Q: What is the target, and where does the binder sit on it?

A: It is a RidA family protein from Alphaproteobacteria. The site combines a strand, loop and helix near its N-terminus with a tyrosine-bearing loop and part of a later helix. Nothing here is measured: all structures and outcomes are computed predictions.

Q: The target sequence is: MATKKPTRQFIQLSEGELNYAMSRAVVQGDWCFVSGTMGYDYKKQELPESAAQQAMNTFTNIRQALDAAGFELGHTVRVQYTVSDRKYVKEVLPIIKAHFDKILPAATMVLAEMVDPKGKIEIEVTCFKGA

The starting antibody Fv is: VH: EVQLVQSGAEVKKPGSSVKVSCKASGYTFNKHAISWVRQAPGQGLEWMGEIFPIFDTAYYAQKFQGRVTITADESTSTAYMELSSLRSEDTAVYYCARGYQFFFGFAYWGQGTLVTVSS VL: NFMLTQPHSVSESPGKTVTISCTRSSGNIKANAVQWYQQRPGSAPTTVIYRYEYRESGVPDRFSGSIDSSSNSASLTISGLKTEDEADYYCQSHEIRSRPKVFGGGTKLTVL

Here is the predicted structure of the unmutated complex.
């Protein structure tokens, strides 16, 4: 029995995503592609000062995007980290391990400045539900 | 402080056009879209369209496609909405609005511009 | 294209609780953030709730937002109603694959 191709789903949660012609996440079949995500605190309407707090918030924001998409962090197969300065790497690594130590996605970490100059870490994940 | 200051009220005849301005200050103009929202007397809010100044690209609600033109002038930090072929049903308060930096929604609104279309 | 459906009016007594619904006709309510605006007569709208549940600065914590995935809807709840809460309330969301932003039809809240 032939099946219909799944419709591509788009998660769009912020004005910045539209301004830069992107989605928070895109779902296609068993795949979910989450855009680069920073640690914005939506309750306080700010990007916190410390890299550690930004990292914690980033994982919270990624989990929210994944929940909206019907995925969970455990589905992560690929991650990229962008860290704005080498001095923040030690600060964020414990947080990264707390989230990924049992998931072990393929990873890249680079040093680069984010578009928002207050950003200290940005994380992008790709998730797959197929086994 | 983010501010959106609109041009003054206008009285127009059917069949003519109106162009409303929205001068933005207190932020980097081309980093945020400006939307136009109208409200006829006693009626609800109606999104008309928006412009993304960084791309110089405007998007329109289907209802207004062909009658509305939204533009932006980065040198003056001003957005414009022009509505043509005016009818009495276009009598409304016209608002410009800007979103938040990191989440969806309209955080900042202009004071509104009353456009009256009377025969 | 989708619609956001709100009740036309609701009323309740001071000190009581009111809930205003906002039902999305197509697409997933969780996929596009929902905001709530308050508009008093003669004024521009102001944000009350953004991204489903977060209160804007200066909004009392008796205002709350929620969603119900099973009914594909969002809700604004106002507890401890005060006469100053009398206003029109609009929900707003965004189209899935294009730019259109869509407002609900609005709900007139009367506090008697």
């Amino acid at each position: 029995m032939a099946t219909k191709k799944p419709t591509r789903q788009f998660i769009q949660l912020s004005e910045g995503e539209l301004n830069y012609a992107m989605s928070r996440a895109v779902v296609q079949g068993d795949w979910c592609f989450v855009s680069g995500t920073m640690g914005y605190d939506y309750k306080k309407q700010e990007l916190p000062e410390s890299a550690a707090q930004q990292a914690m918030n980033t994982f919270t924001n990624i989990r929210q995007a994944l929940d909206a998409a019907g995925f969970e962090l455990g589905h992560t197969v690929r991650v990229q980290y962008t860290v704005s300065d080498r001095k923040y790497v030690k600060e964020v690594l414990p947080i990264i391990k707390a989230h990924f130590d049992k998931i072990l996605p393929a990873a890249t970490m680079v040093l680069a400045e984010m578009v928002d100059p207050k950003g200290k870490i940005e994380i992008e994940v790709t998730c797959f539900k197929g086994a | 402080e983010v501010q959106l200051v609109q041009s003054g009220a206008e009285v127009k005849k059917p069949g003519s056009s109106v162009k409303v301005s929205c001068k933005a200050s207190g932020y980097t103009f081309n980093k945020h879209a400006i939307s136009w929202v109208r409200q006829a007397p006693g009626q609800g809010l109606e999104w008309m369209g928006e412009i993304f100044p960084i791309f110089d690209t405007a998007y329109y609600a289907q209802k207004f496609q062909g009658r509305v033109t939204i533009t932006a002038d980065e040198s003056t930090s001003t957005a414009y909405m022009e509505l043509s072929s005016l009818r009495s049903e276009d009598t409304a308060v016209y608002y410009c609005a800007r979103g938040y930096q990191f989440f969806f929604g309209f955080a900042y609104w202009g004071q509104g511009t009353l456009v009256t279309v009377s025969s | 294209n989708f619609m956001l459906t709100q009740p036309h009016s609701v009323s309740e007594s001071p000190g009581k609780t009111v809930t205003i619904s906002c039902t999305r006709s197509s697409g997933n309510i969780k996929a596009n953030a929902v905001q709530w605006y308050q508009q008093r007569p003669g004024s521009a709208p102001t944000t009350v709730i953004y991204r489903y549940e977060y209160r804007e600065s200066g909004v009392p914590d008796r205002f709350s937002g929620s969603i119900d995935s099973s009914s594909n809807s969002a809700s604004l709840t106002i507890s401890g109603l005060k006469t100053e809460d009398e206003a029109d309330y609009y929900c707003q969301s965004h189209e899935i694959r294009s730019r259109p932003k869509v407002f609900g039809g609005g709900t007139k809240l009367t506090v008697l």

How do we tell their residues apart?

A: Binder residues carry HC or LC for the heavy or light chain, and the rest are the target's. Numbering is sequential along each chain and follows no antibody scheme. Each design is made from, and compared with, the best so far, called the baseline.

Q: What does the replacement LC Y54L do in CDR-L2?

A: It comes out behind in the prediction. The tyrosine rests against target Y42 and K43, and with leucine the binder cannot be placed reliably. Leucine is hydrophobic but lacks a broad, flat ring, which may be what this target loop needs.

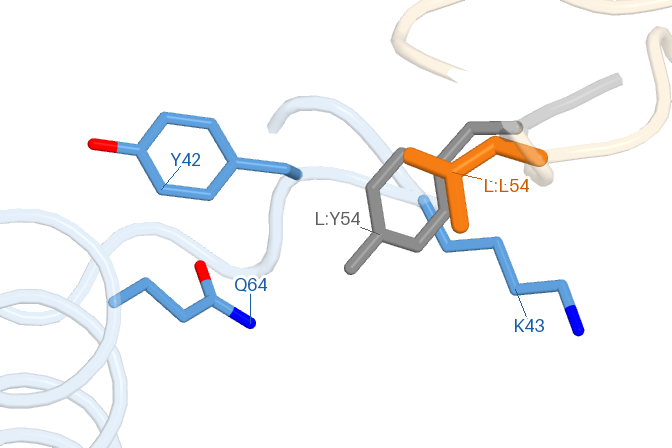
LC Y54L near target Y42, K43 and Q64, with the old side chain gray, the new one orange and target residues blue. Only one of the repeated predictions is pictured each time, with dashes for its possible hydrogen bonds; a bond that most other predictions lack is treated as absent in the text.

Q: What about LC Y54E together with HC I54G and HC Q101H?

A: Predicted affinity is lower. In the baseline, HC I54 in CDR-H2 only grazes target N19 and Y20, as HC Q101 in CDR-H3 does G16 and D116. The new complex is too uncertain to describe. Losing the LC Y54 ring is a plausible cause, but the three replacements cannot be separated.

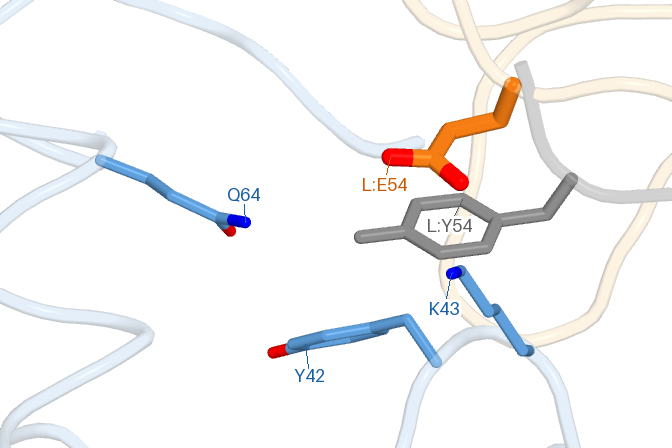
LC Y54E with target Y42, K43 and Q64.

Q: How does LC K30W fare in CDR-L1?

A: The calculation disfavors it. Lysine lies against target D67 and A68 and forms a salt bridge with D67. No dependable arrangement emerges for tryptophan, which cannot supply that charge pairing and may also be too bulky beside the helix.

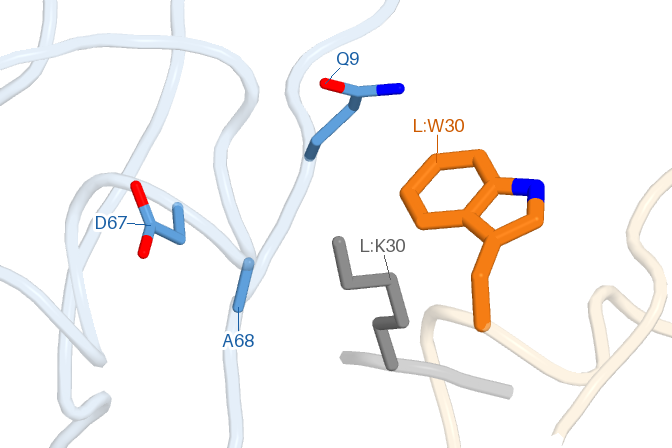
LC K30W beside target Q9, D67 and A68.

Q: And LC I96S, in CDR-L3?

A: It comes out far ahead in the prediction and becomes the baseline. Isoleucine packs against target F10, whereas serine only brushes F10 and Q12. Elsewhere, LC N28 gains hydrogen bonds to target Q9 and the A68 backbone, and the LC R97 backbone gains one to Q12. Some heavy-chain packing on target L18, Y20 and Y40 is lost. The smaller side chain may let the light-chain loops settle into better hydrogen-bonding positions.

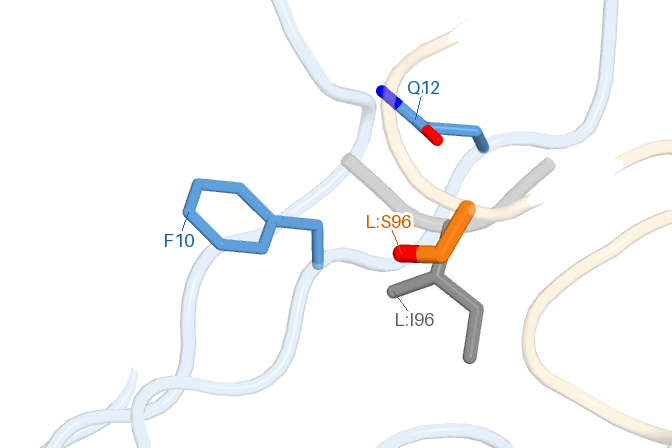
LC I96S with target F10 and Q12.

Q: What happens with HC A33T in CDR-H1?

A: This design is predicted to bind more tightly, and it is carried forward. Alanine hardly reaches target E15, while threonine packs against it and donates a hydrogen bond. A small hydroxyl-bearing side chain suits a carboxylate, which probably explains the gain. Nearby, HC F103 adds a backbone-to-backbone hydrogen bond with E15 and HC F55 regains target Y20, although HC F104 loses its packing on Q12 and L13.

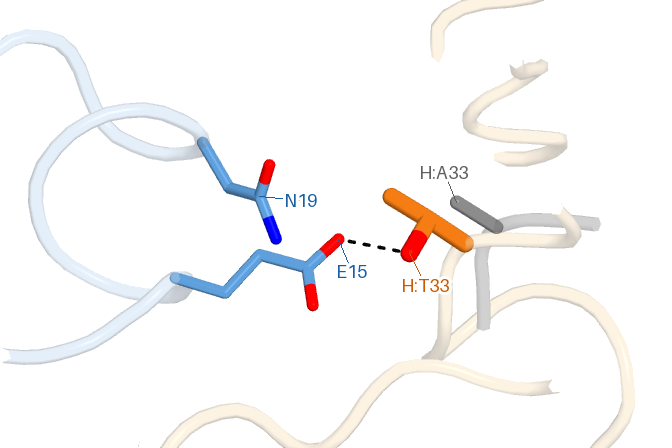
HC A33T next to target E15 and N19.

Q: What is the effect of LC Y50Q, a framework replacement?

A: Predicted affinity is about the same, so the baseline stays. Tyrosine hydrogen-bonds to target Q45 and the backbone of Y42 and K43, and also leans on Q45. Glutamine makes no lasting contact. Gains elsewhere may compensate: HC F104 returns to target Q12 and L13, and LC H94 bonds to the Q12 backbone.

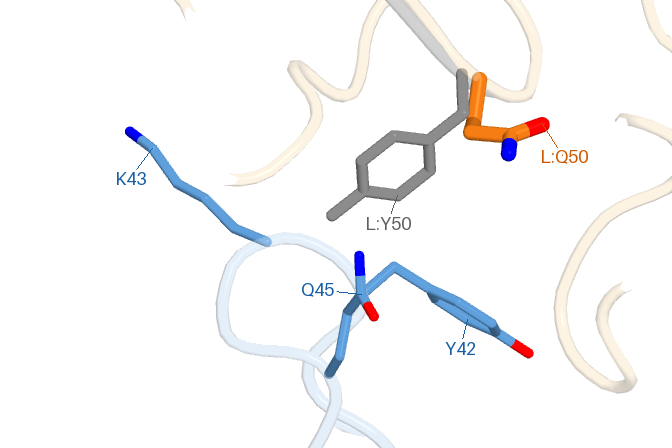
LC Y50Q with target Y42, K43 and Q45.

Q: How about HC F55L in CDR-H2?

A: It comes out level in the prediction and is not kept. The phenylalanine sits against target Y20, and leucine finds no steady partner. LC R99 also stops packing on target N19, so these contacts appear to contribute little.

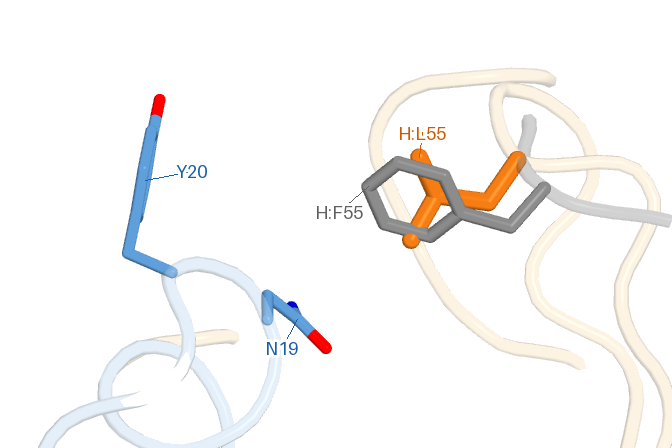
HC F55L near target N19 and Y20.

Q: What comes of combining HC Y100N and HC F104P in CDR-H3 with LC R97N in CDR-L3?

A: The calculation favors the combination, and all three enter the baseline. HC N100 hydrogen-bonds to target Q45, where tyrosine offers packing. HC P104 lies against target L13 and S14, whereas phenylalanine covers S14, E15 and L18. LC N97 keeps the arginine's packing on target F10 and its backbone bond to Q12.

LC H94 also gains a bond to the Q12 backbone, while HC F103 loses its bond to E15. Proline may stiffen the loop, and asparagine's amide is a natural partner for glutamine, but no single replacement can be credited.

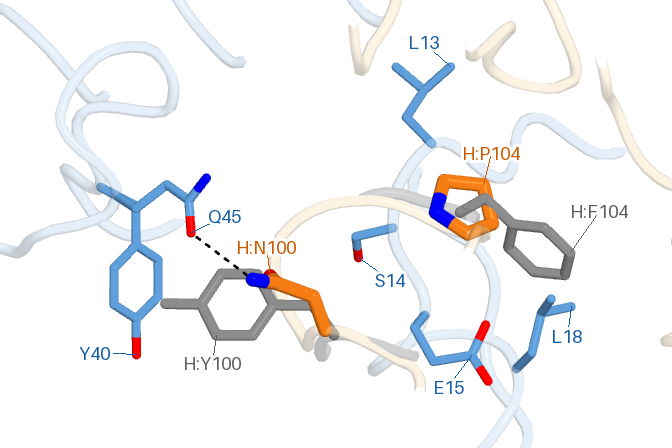
HC F104P and HC Y100N with target L13, S14, E15, L18, Y40 and Q45.

Q: What does HC F52V do in CDR-H2?

A: The prediction is essentially unchanged, and phenylalanine stays. Its ring packs against target N19 and Y20, while valine just skims N19. As with HC F55L, a large ring seems unnecessary at this part of the site.

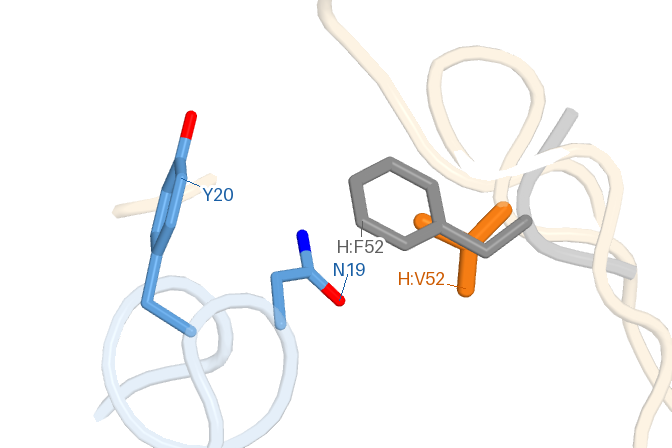
HC F52V beside target N19 and Y20.

Q: And LC N28H, LC R51F and LC N97V, one in each light-chain CDR?

A: That design is predicted to bind more weakly. Histidine loses the asparagine's hydrogen bonds to target Q9 and A68. Phenylalanine packs on target L13, Y42 and Q64 but cannot make the arginine's bonds to Q64 and the L13 backbone. Valine keeps the contact with target F10, without the backbone bond to Q12. LC S96 gains a bond to the F10 backbone, but the wider loss of polar contacts probably outweighs it.

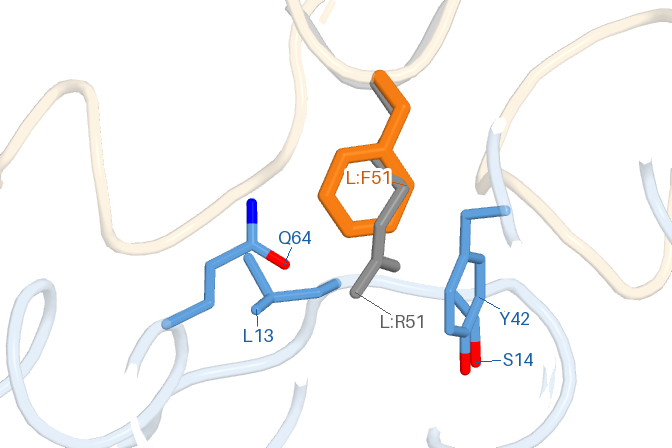
LC R51F among target L13, S14, Y42 and Q64.

Q: What if LC N28H comes with LC R51N and LC S98R?

A: This combination falls behind in the prediction. Histidine scarcely meets target Q9, again without the asparagine's bonds. LC N51, much shorter than arginine, only grazes target L13 and Y42. In CDR-L3, LC R98 stays as marginal to target Q12 and L18 as serine. LC R99 gains a salt bridge to E15, but LC Y54 loses its packing on Y42. Both this design and the previous one contain LC N28H, which makes it a suspect, though neither isolates it.

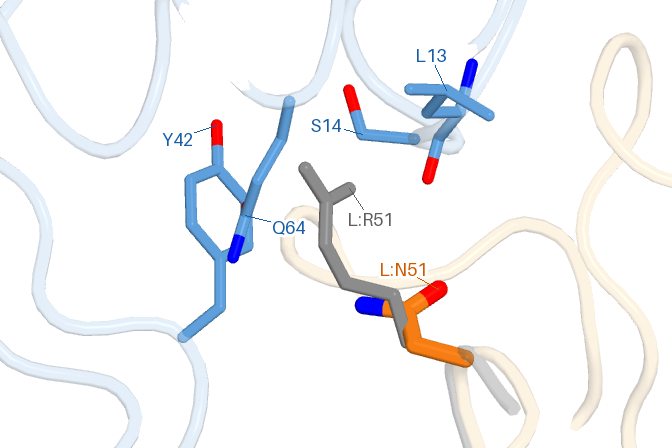
LC R51N with target L13, S14, Y42 and Q64.

Q: How does LC E56L fare in CDR-L2?

A: The calculation has no clear preference, so glutamate remains. It hydrogen-bonds to target Q45, which leucine hardly touches. The bond may be dispensable because Q45 has other partners in LC Y50 and HC N100.

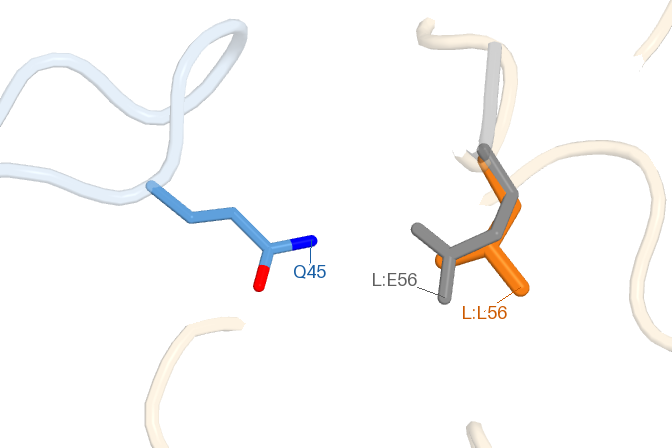
LC E56L near target Q45.

Q: What about HC F102E in CDR-H3?

A: Predicted affinity is lower. Phenylalanine fits against target Y40, Y42 and Q45, and glutamate retains only Y40. The bonds from HC N100 to target Q45 and from LC N28 to Q9 also disappear, although HC Q101 picks up contacts with G16 and N19. A charged group that favors water is probably a poor substitute for a ring among these tyrosines.

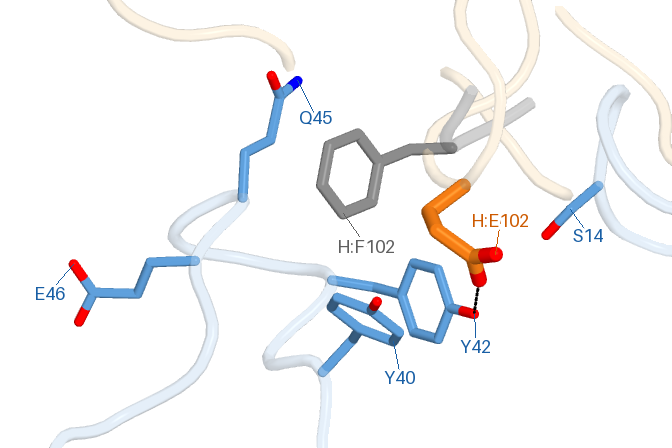
HC F102E with target S14, Y40, Y42, Q45 and E46.

Q: What does LC R99K change in CDR-L3?

A: It is predicted to bind about as tightly, and the baseline holds. Lysine preserves the packing on target L18 and the hydrogen bond to N19, dropping only the bond to the L18 backbone. Either long, positive side chain seems to serve.

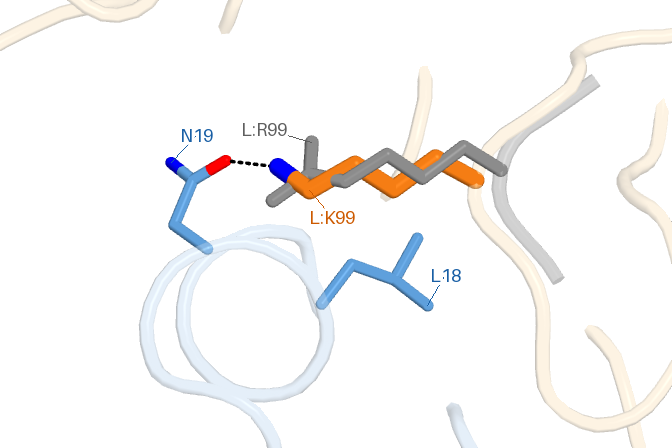
LC R99K beside target L18 and N19.

Q: And LC R51Y in CDR-L2?

A: It roughly ties with the baseline in the prediction and is not adopted. Like arginine, tyrosine packs on target L13 and Y42 and hydrogen-bonds to Q64. It lacks the bond to the L13 backbone but adds one to target R24. Elsewhere, LC R99 gains a salt bridge to E15, while LC Y50 and LC E56 lose bonds to the Y42 backbone and Q45, respectively. Reach and a polar tip may matter more here than charge, which fits the phenylalanine and asparagine designs too.

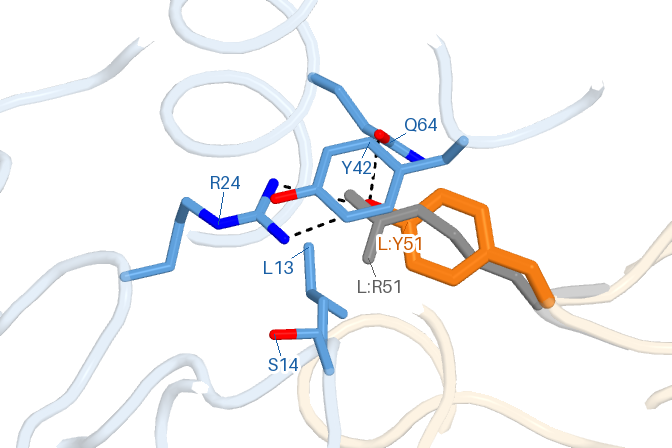
LC R51Y among target L13, S14, R24, Y42 and Q64.

Q: What happens with HC N100F, LC Y54S and LC H94S together?

A: The calculation strongly disfavors them. In the baseline, HC N100 bonds to target Q45, LC Y54 rests on Y42 and K43, and LC H94 in CDR-L3 packs on Q12 and L18 while bonding to the Q12 backbone. The variant has no trustworthy placement, so its contacts are unknown. Disturbing three loops at once may remove too much support.

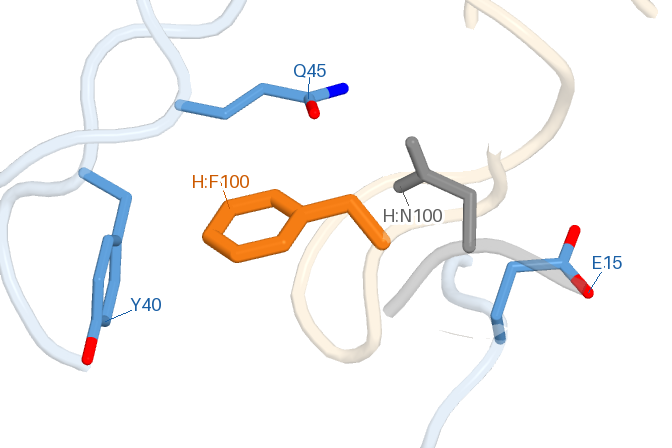
HC N100F with target E15, Y40 and Q45.

Q: Which design is best overall?

A: The one carrying HC A33T, HC Y100N, HC F104P, LC I96S and LC R97N. It comes out far ahead of the start in the prediction, with a confidently modelled interface.

Its sequence is: VH: EVQLVQSGAEVKKPGSSVKVSCKASGYTFNKHTISWVRQAPGQGLEWMGEIFPIFDTAYYAQKFQGRVTITADESTSTAYMELSSLRSEDTAVYYCARGNQFFPGFAYWGQGTLVTVSS VL: NFMLTQPHSVSESPGKTVTISCTRSSGNIKANAVQWYQQRPGSAPTTVIYRYEYRESGVPDRFSGSIDSSSNSASLTISGLKTEDEADYYCQSHESNSRPKVFGGGTKLTVL

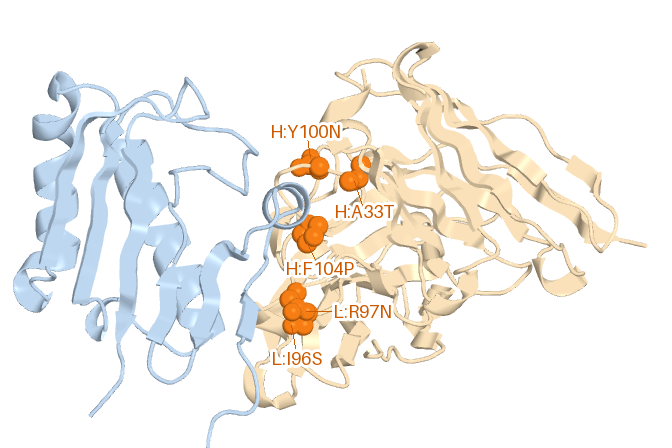
The whole final complex, with the target pale blue, the binder pale orange and side chains that differ from the start as orange spheres.

Q: What does this target want from a binder?

A: The predictions favor aromatic rings at LC 54 and HC 102 against the target loop around Y42, a lysine at LC 30 beside target D67, and a small hydrogen-bond donor at HC 33 for target E15. At LC 96, near target F10, they strongly prefer serine to the bulkier isoleucine.

With less certainty, they favor asparagine at LC 28, a long side chain with a polar tip at LC 51, and HC N100, HC P104 and LC N97 as a set. HC 52, HC 55, LC 50, LC 56 and LC 99 each tolerate the one replacement tried. The calculation argues against removing the LC 54 ring, putting an acid at HC 102, trading the D67 salt bridge for bulk, or stripping several light-chain hydrogen bonds at once.